Target, a ketopantoate reductase family protein from Actinomycetes (possibly one domain of it): MGPNQRHCSSVQTSCIPHSALANVTQDMWEKWVFMAAGGAVTVLLGGPVGEVVAAADGLGTIEAIIAEACAVAEGAGHPLWAAAVDRIRMTITQPGSPFTTSMYRDFATGRSTEVEPILGALLDEARVHGVDTPLLASAAVRLRVHEAALEMVR

Starting design, a 91-residue minibinder: MSEIERLFGISPEEFRELIEILSGFDPDWSLSDPEQREAYRRFLEAKGYGEELRERALRFLDRFQELDRAMGPREFIDMLEDYEEWLKANQ

This is the structural model for those sequences.
Amino acid sequence: MGPNQRHCSSVQTSCIPHSALANVTQDMWEKWVFMAAGGAVTVLLGGPVGEVVAAADGLGTIEAIIAEACAVAEGAGHPLWAAAVDRIRMTITQPGSPFTTSMYRDFATGRSTEVEPILGALLDEARVHGVDTPLLASAAVRLRVHEAALEMVR
Amino acid sequence: MSEIERLFGISPEEFRELIEILSGFDPDWSLSDPEQREAYRRFLEAKGYGEELRERALRFLDRFQELDRAMGPREFIDMLEDYEEWLKANQ
């Protein structure tokens, strides 16, 4: 884990007043964006991050998915700090990385996924704020089709 | 009973007290920082808070992390926003 990314240095003009509630809220948005982007990348594009990065157009598609999720947070009034975006990018664009999310692993092993609290809720935010999220929506649709297939077997 | 009382097991007034203490901590703190609990403990000692209050403040921080793991992100954010409105109404 790198240094705390909220650090207000003497050269930055974006230092905001801090309260513990505002800090927790910002942490939750950053975590939500990470879970949604990483989950969407691995589920929609079908593999660990390193395999996606190695595929032609894979890296650019990952960047587009990150941009969608960040745009939702911004539209909701909670733009991620550049350092948080950089950490997310580093994690899910790293060549050769075996990184997957629990949502991908659940999907890949035939288990029920957390599609609605992670992607569904974020898509609801996107709709409220007029943010276009076709890639996130596509990932959510894939998982919802999976969930429906699981219910048919029960 | 408020969601805060249900989820944290403390009164809204105690929540206010503990959130104010936490708000005085490092402005760059984060729930995702693996060293923050120890840093917070040292901060509480340096401020001279008594042992009982320090224990409550650390459990309070721990509870945020537990809820973060147990709740969906939208639910967690809604809870925080609802409590912030309660604080404004009860200033």

The site ran along a largely hydrophobic helical surface of the target, formed by A20, L21, V24, M28, W32 and M35, with charged D27, K31 and E125 alongside. The binder covered it with helices 2, 4 and 5 and the loop after helix 2. All structures here were predicted, and every binding outcome was inferred from them rather than measured. Each step was built on and compared with the reference, meaning the best design up to that point.

## Step 1: I77→M

Binder I77, in helix 5, lay against target M28, W29 and W32. With methionine there, computed binding held level, and the reference stayed. M77 touched target T25 and M28 but neither tryptophan, suggesting that another sizeable hydrophobic side chain could serve without reproducing every contact.

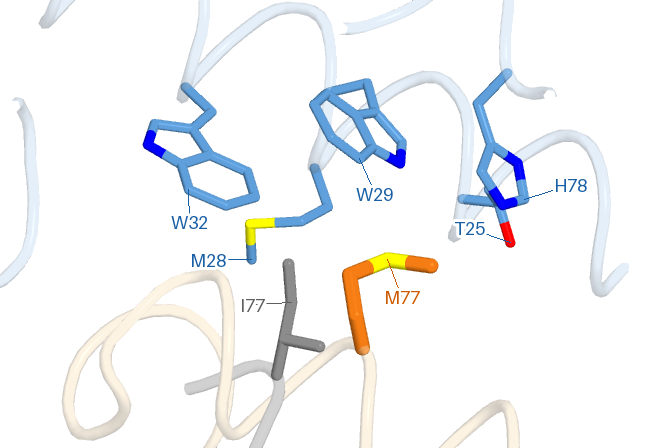
I77→M near target T25, M28, W29 and W32, with the old side chain gray, the new one orange and target residues blue. Here and below, any dashes link polar atoms that lie close in one sampled model; the description keeps to bonds found in a majority of the models.

## Step 2: F15→E, F64→Y, R74→Y

Binder F15 (helix 2) grazed target L21, F64 (helix 4) rested on V24, and R74 (helix 5) touched W32 and A121 while forming a salt bridge with E125. Computed binding fell sharply, and the binder could not be placed reliably. Added polarity near hydrophobic surface and the lost positive charge were both plausible causes.

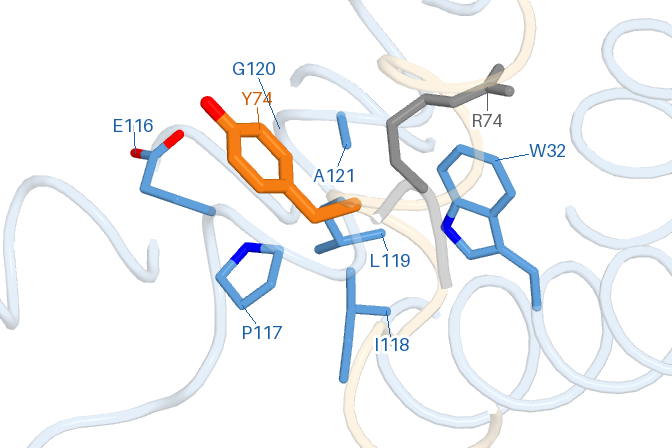
R74→Y near target W32, P117 and A121, with the variant laid onto the earlier design's pose.

## Step 3: R74→Y

Here the only edit replaced the arginine paired with target E125. Computed binding went down. Y74 lay against target W32 and P117, but aromatic packing apparently did not make up for the salt bridge. The milder drop implied that the other edits in step 2 had added to the damage.

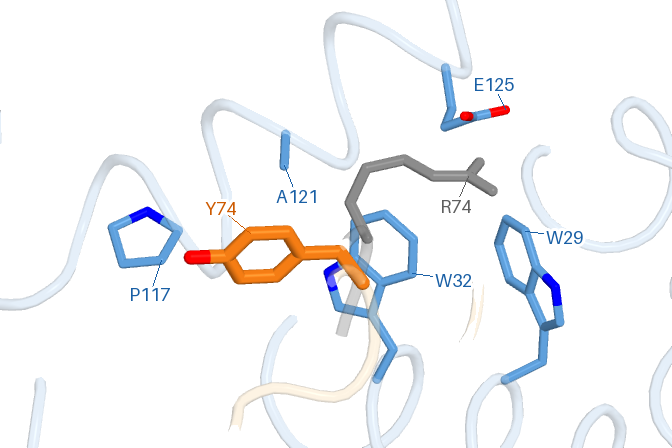
R74→Y beside target W32, P117, A121 and E125.

## Step 4: S23→D, L31→F

Binder S23, in helix 2, hydrogen-bonded to the backbone of target A20. Loop residue L31 touched target V24 and D27, with a backbone hydrogen bond to the latter. The pair lowered computed binding. D23 kept the A20 bond and reached target S19, while F31 sat on V24 and M28. Losing the D27 bond may have mattered, though neither edit was tested alone.

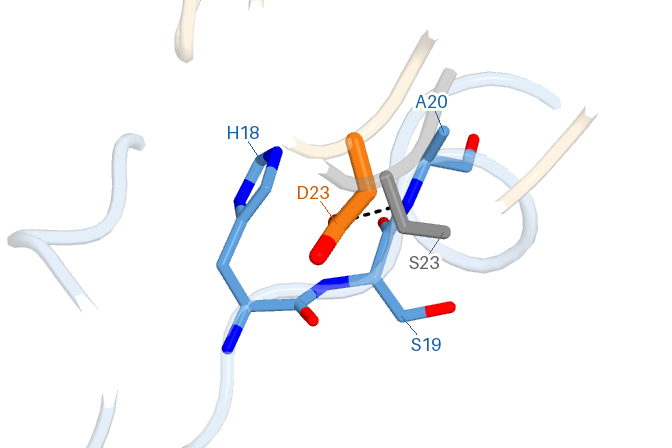
S23→D next to target H18, S19 and A20.

## Step 5: L22→I, F64→L, R74→K

Binder L22, in helix 2, touched target A20, F64 covered V24, and R74 paired with E125. Computed binding was essentially unchanged, so the edits were not kept. In a shifted pose, I22 only brushed target V24 and L64 had no stable partner. K74 retained target W32 and the E125 salt bridge, consistent with positive charge being the useful feature there.

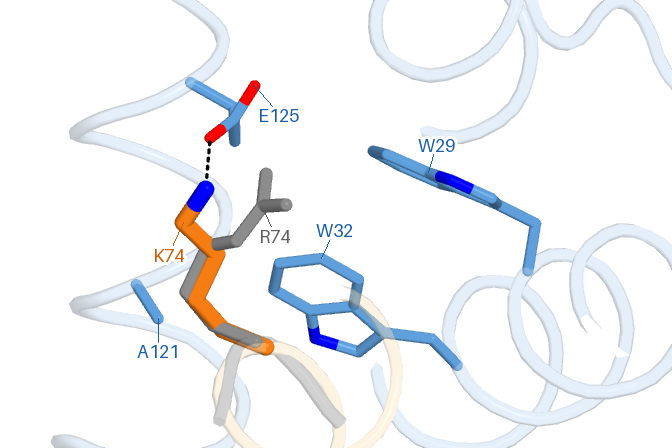
R74→K among target W29, W32, A121 and E125.

## Step 6: L22→E, F76→W, E81→Q

Binder L22 contacted target A20, while in helix 5, F76 covered target V24 and M28 and E81 skimmed H78. This time computed binding declined. The binder moved, with E22 just reaching target T13, W76 on V11 and M28, and Q81 on T25. The new charge or the larger ring may have displaced it from target A20, where its contacts disappeared.

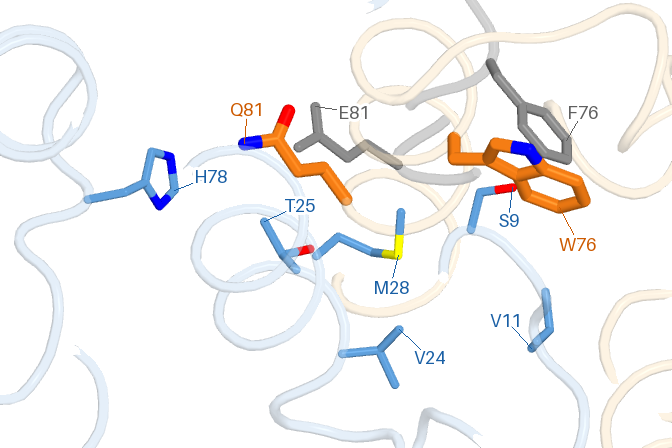
F76→W and E81→Q with target V11, V24, T25, M28 and H78.

## Step 7: W29→Q, S32→I, P73→W

In the binder's loop, W29 touched target A20, N23 and V24, and S32 had no lasting contact. P73, in helix 5, sat against target W32 and M35. A steep fall in computed binding followed, with no dependable pose. Removing one large ring and crowding in another could each have contributed.

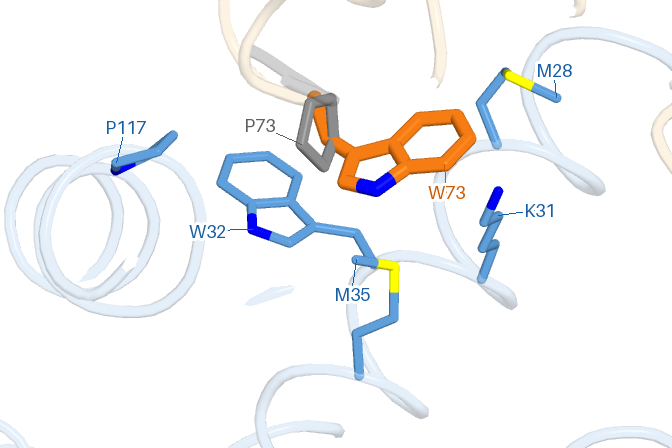
P73→W near target K31, W32, M35 and P117.

## Step 8: P73→S

The binder proline lying on target W32 and M35 became serine, and computed binding dropped. S73 kept W32 but lost M35. A small polar side chain probably suited this hydrophobic patch less well than proline's rigid, nonpolar ring.

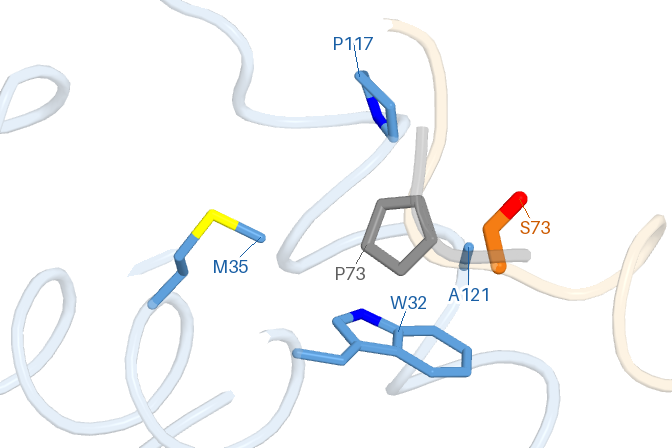
P73→S facing target W32, M35, P117 and A121.

## Step 9: D68→E

Binder D68, in helix 4, touched target M28 and K31 and formed a salt bridge with the lysine. Computed binding went up, making this the reference. E68 kept the bridge as the pose shifted: binder I19 gained target V24, the backbone of binder D28 bonded to target R87, and the hydrogen bond to target A20 disappeared. The extra methylene may have let the binder settle differently while preserving the charge pair.

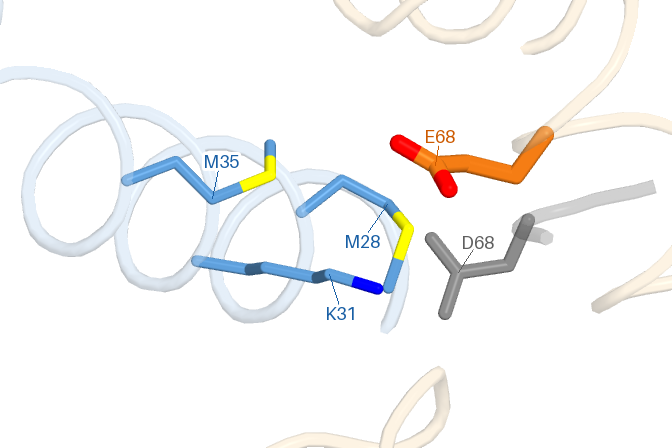
D68→E alongside target M28, K31 and M35.

## Step 10: L31→F, E84→I

Binder L31 now touched target V24, D27 and M28, and E84, in helix 5, lay on target L21. Computed binding rose substantially, and both edits entered the reference. I84 covered target L21 and A22, whereas F31 made no consistent contact. In the binder's loop, W29 gained target D27 and M28, and D26 formed a salt bridge with target R87. Replacing a charge with hydrocarbon beside L21 was a likely benefit, but the altered loop contacts could also have helped.

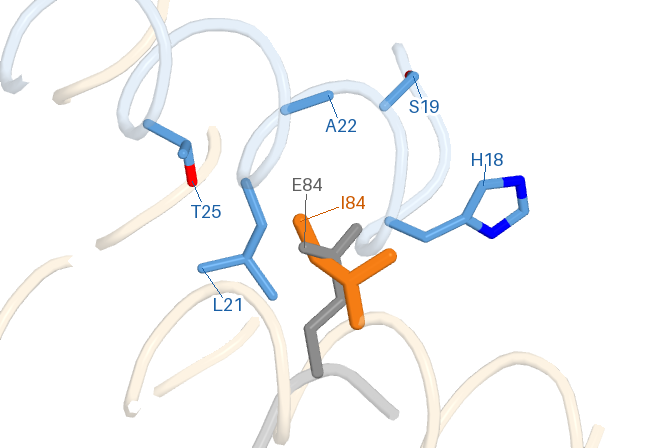
E84→I near target H18, L21, A22 and T25.

## Step 11: E20→R, I77→T

Binder E20, in helix 2, touched target S14, and I77 lay against target M28, W29 and W32. Computed binding plunged, and no trustworthy placement emerged. Threonine may have been too small and polar for that surface, although the charge reversal could not be excluded as a cause.

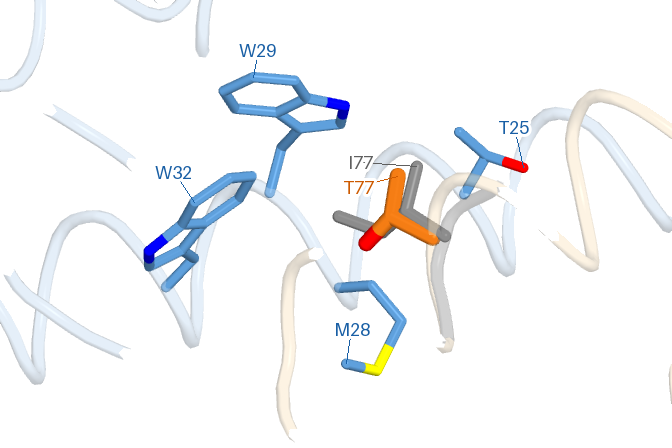
I77→T with target T25, M28, W29 and W32.

## Step 12: R16→M, Y83→L, I84→L

Binder R16, in helix 2, touched target P17. In helix 5, Y83 met target L21, and I84 met L21 and A22. Together the edits raised computed binding, and all were carried forward. L84 added target H18 to its neighbors, while M16 only grazed H18 and L83 only grazed L21. Leucine's shape may have fitted position 84 better, but its share of the gain was not isolated.

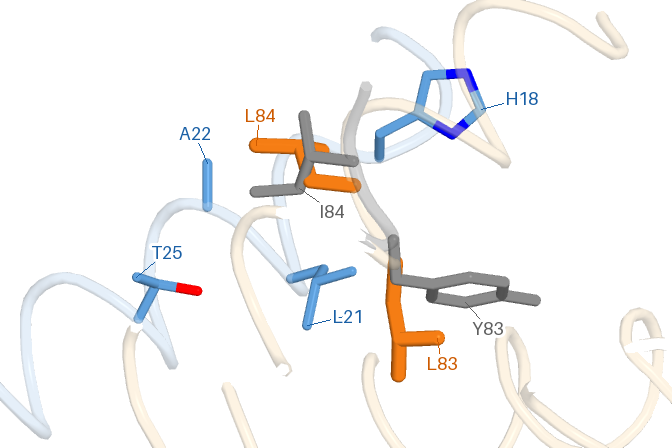
I84→L and Y83→L beside target H18, L21, A22 and T25.

## Step 13: I19→P, R74→K, L84→F

Binder I19, in helix 2, covered target L21 and V24, R74 engaged W32 and E125, and L84 touched H18, L21 and A22. Computed binding went down heavily. K74 kept the salt bridge in a shifted pose, but P19 and F84 each touched only target V24. Since lysine had been tolerated in step 5, helix distortion by proline or an oversized ring at 84 seemed likelier causes.

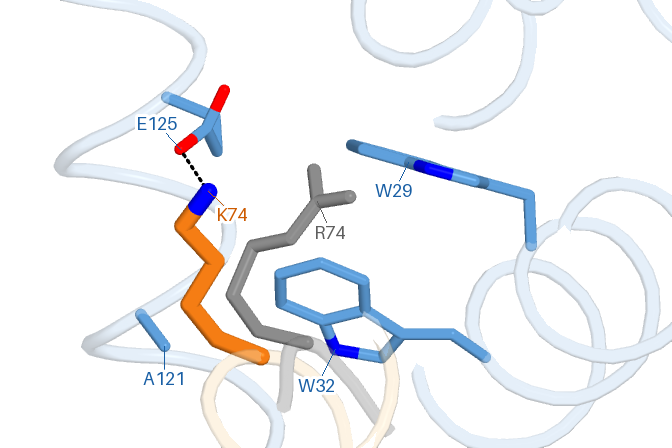
R74→K shown with target W29, W32, A121 and E125.

## Step 14: E81→Q, K88→R

In binder helix 5, E81 hydrogen-bonded to target H78 and K88 rested on target H18. No appreciable change in computed binding resulted, and the reference stood. R88 still touched H18, while Q81 merely brushed target T25, so the H78 bond appeared dispensable.

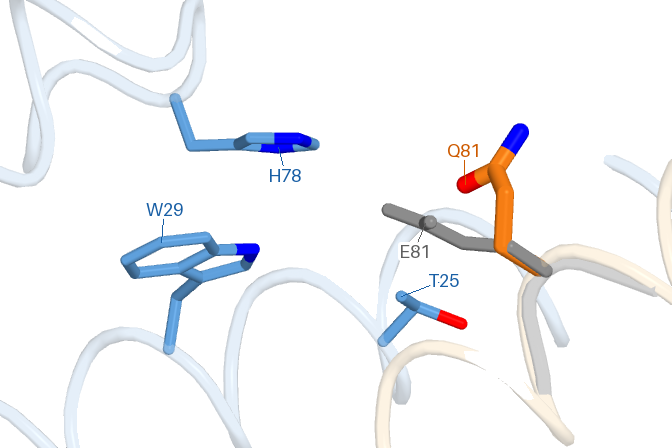
E81→Q near target T25, W29 and H78.

## Step 15: F15→T, I19→L, L80→V

All three binder residues touched target L21, with I19 also on V24 and L80, in helix 5, also on T25. The loss of computed binding was large. The pose moved, T15 lost steady contact, L19 met target P17 and L21, and V80 kept only L21. Thinning the hydrophobic cluster around that leucine probably loosened the fit.

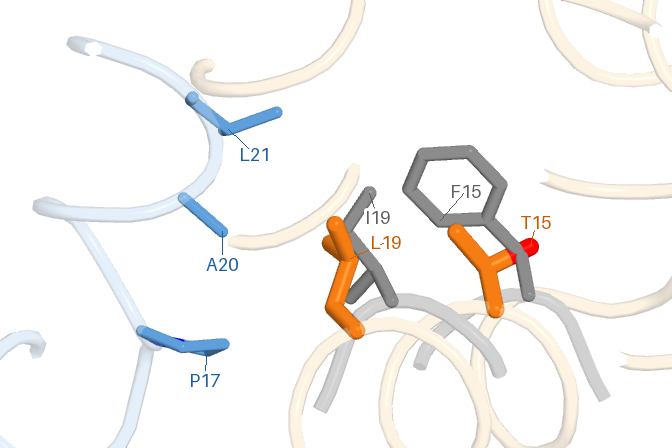
I19→L and F15→T near target P17, A20 and L21, with the old binder laid onto the new pose.

## Step 16: I77→G

This edit removed the binder side chain lying on target M28, W29 and W32. Computed binding fell far below the reference. G77 scarcely reached M28, and binder W29 and F64 lost that methionine too. Given the tolerance seen in step 1, the position seemed to need hydrophobic bulk, and glycine may also have destabilized the helix.

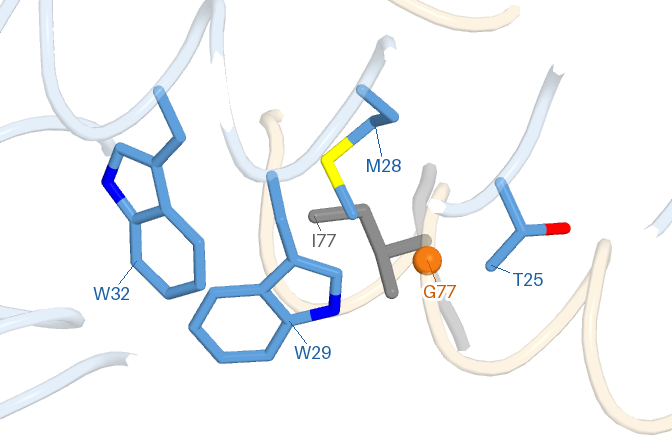
I77→G opposite target T25, M28, W29 and W32.

## Step 17: S23→A, P73→R, K88→L

Binder S23 touched target A20, P73 fitted against W32, M35 and P117, and K88 lay on H18. With these edits, computed binding went down. A23 and L88 kept their partners, but R73 retained only W32, and binder W29 left target D27 and M28. Losing proline was a plausible cause, echoing step 8, though it was not separated from the other edits.

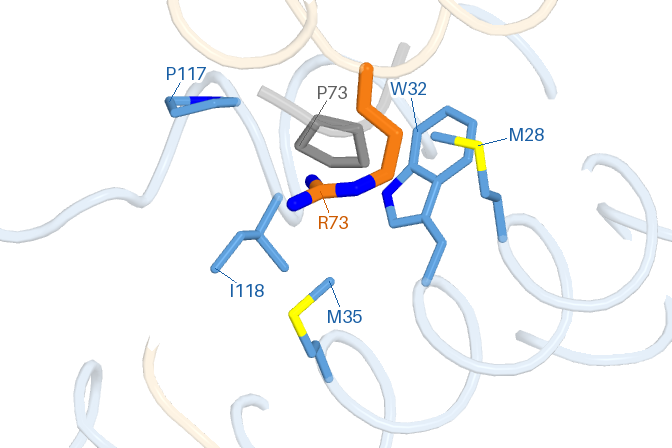
P73→R among target M28, W32, M35 and P117.

## The resulting design

The best design overall came from step 12. It carried R16→M, L31→F, D68→E, Y83→L and E84→L, and its computed binding was far above that of the start, with a confidently predicted interface.

Final sequence: MSEIERLFGISPEEFMELIEILSGFDPDWSFSDPEQREAYRRFLEAKGYGEELRERALRFLDRFQELERAMGPREFIDMLEDLLEWLKANQ

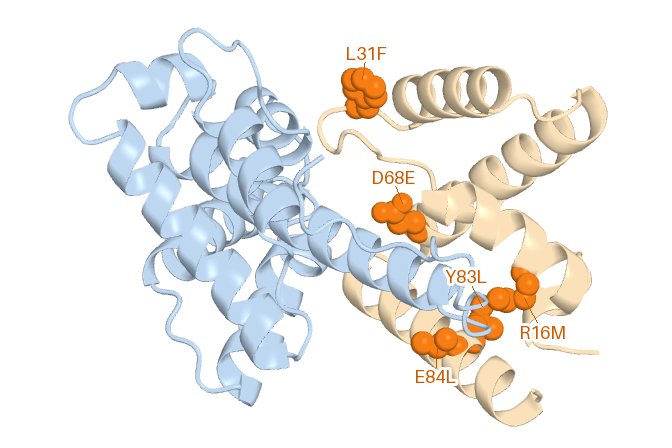
The whole final complex, with the target pale blue, the binder pale orange and side chains that differ from the start as orange spheres.

The predictions favored continuous hydrophobic cover from target L21 to M35. Binder F15, I19, L80 and an aliphatic residue at 84 surrounded target L21. F64, F76, loop residue W29 and a sizeable nonpolar side chain at 77 covered target M28, and proline at 73 suited target W32 and M35.

Around that core, they favored complementary charges: glutamate at 68 for target K31, and arginine, or probably lysine, at 74 for target E125. Binder D26 also paired with target R87, though it was never edited, while 81 and 88 accepted conservative edits.

For predicted binding, the clearest things to avoid were glycine at 77, serine at 73 and tyrosine at 74, each tested alone. Combined edits also argued, less directly, against proline within helix 2, larger rings at 73, 76 or 84, and smaller or more polar side chains around target L21.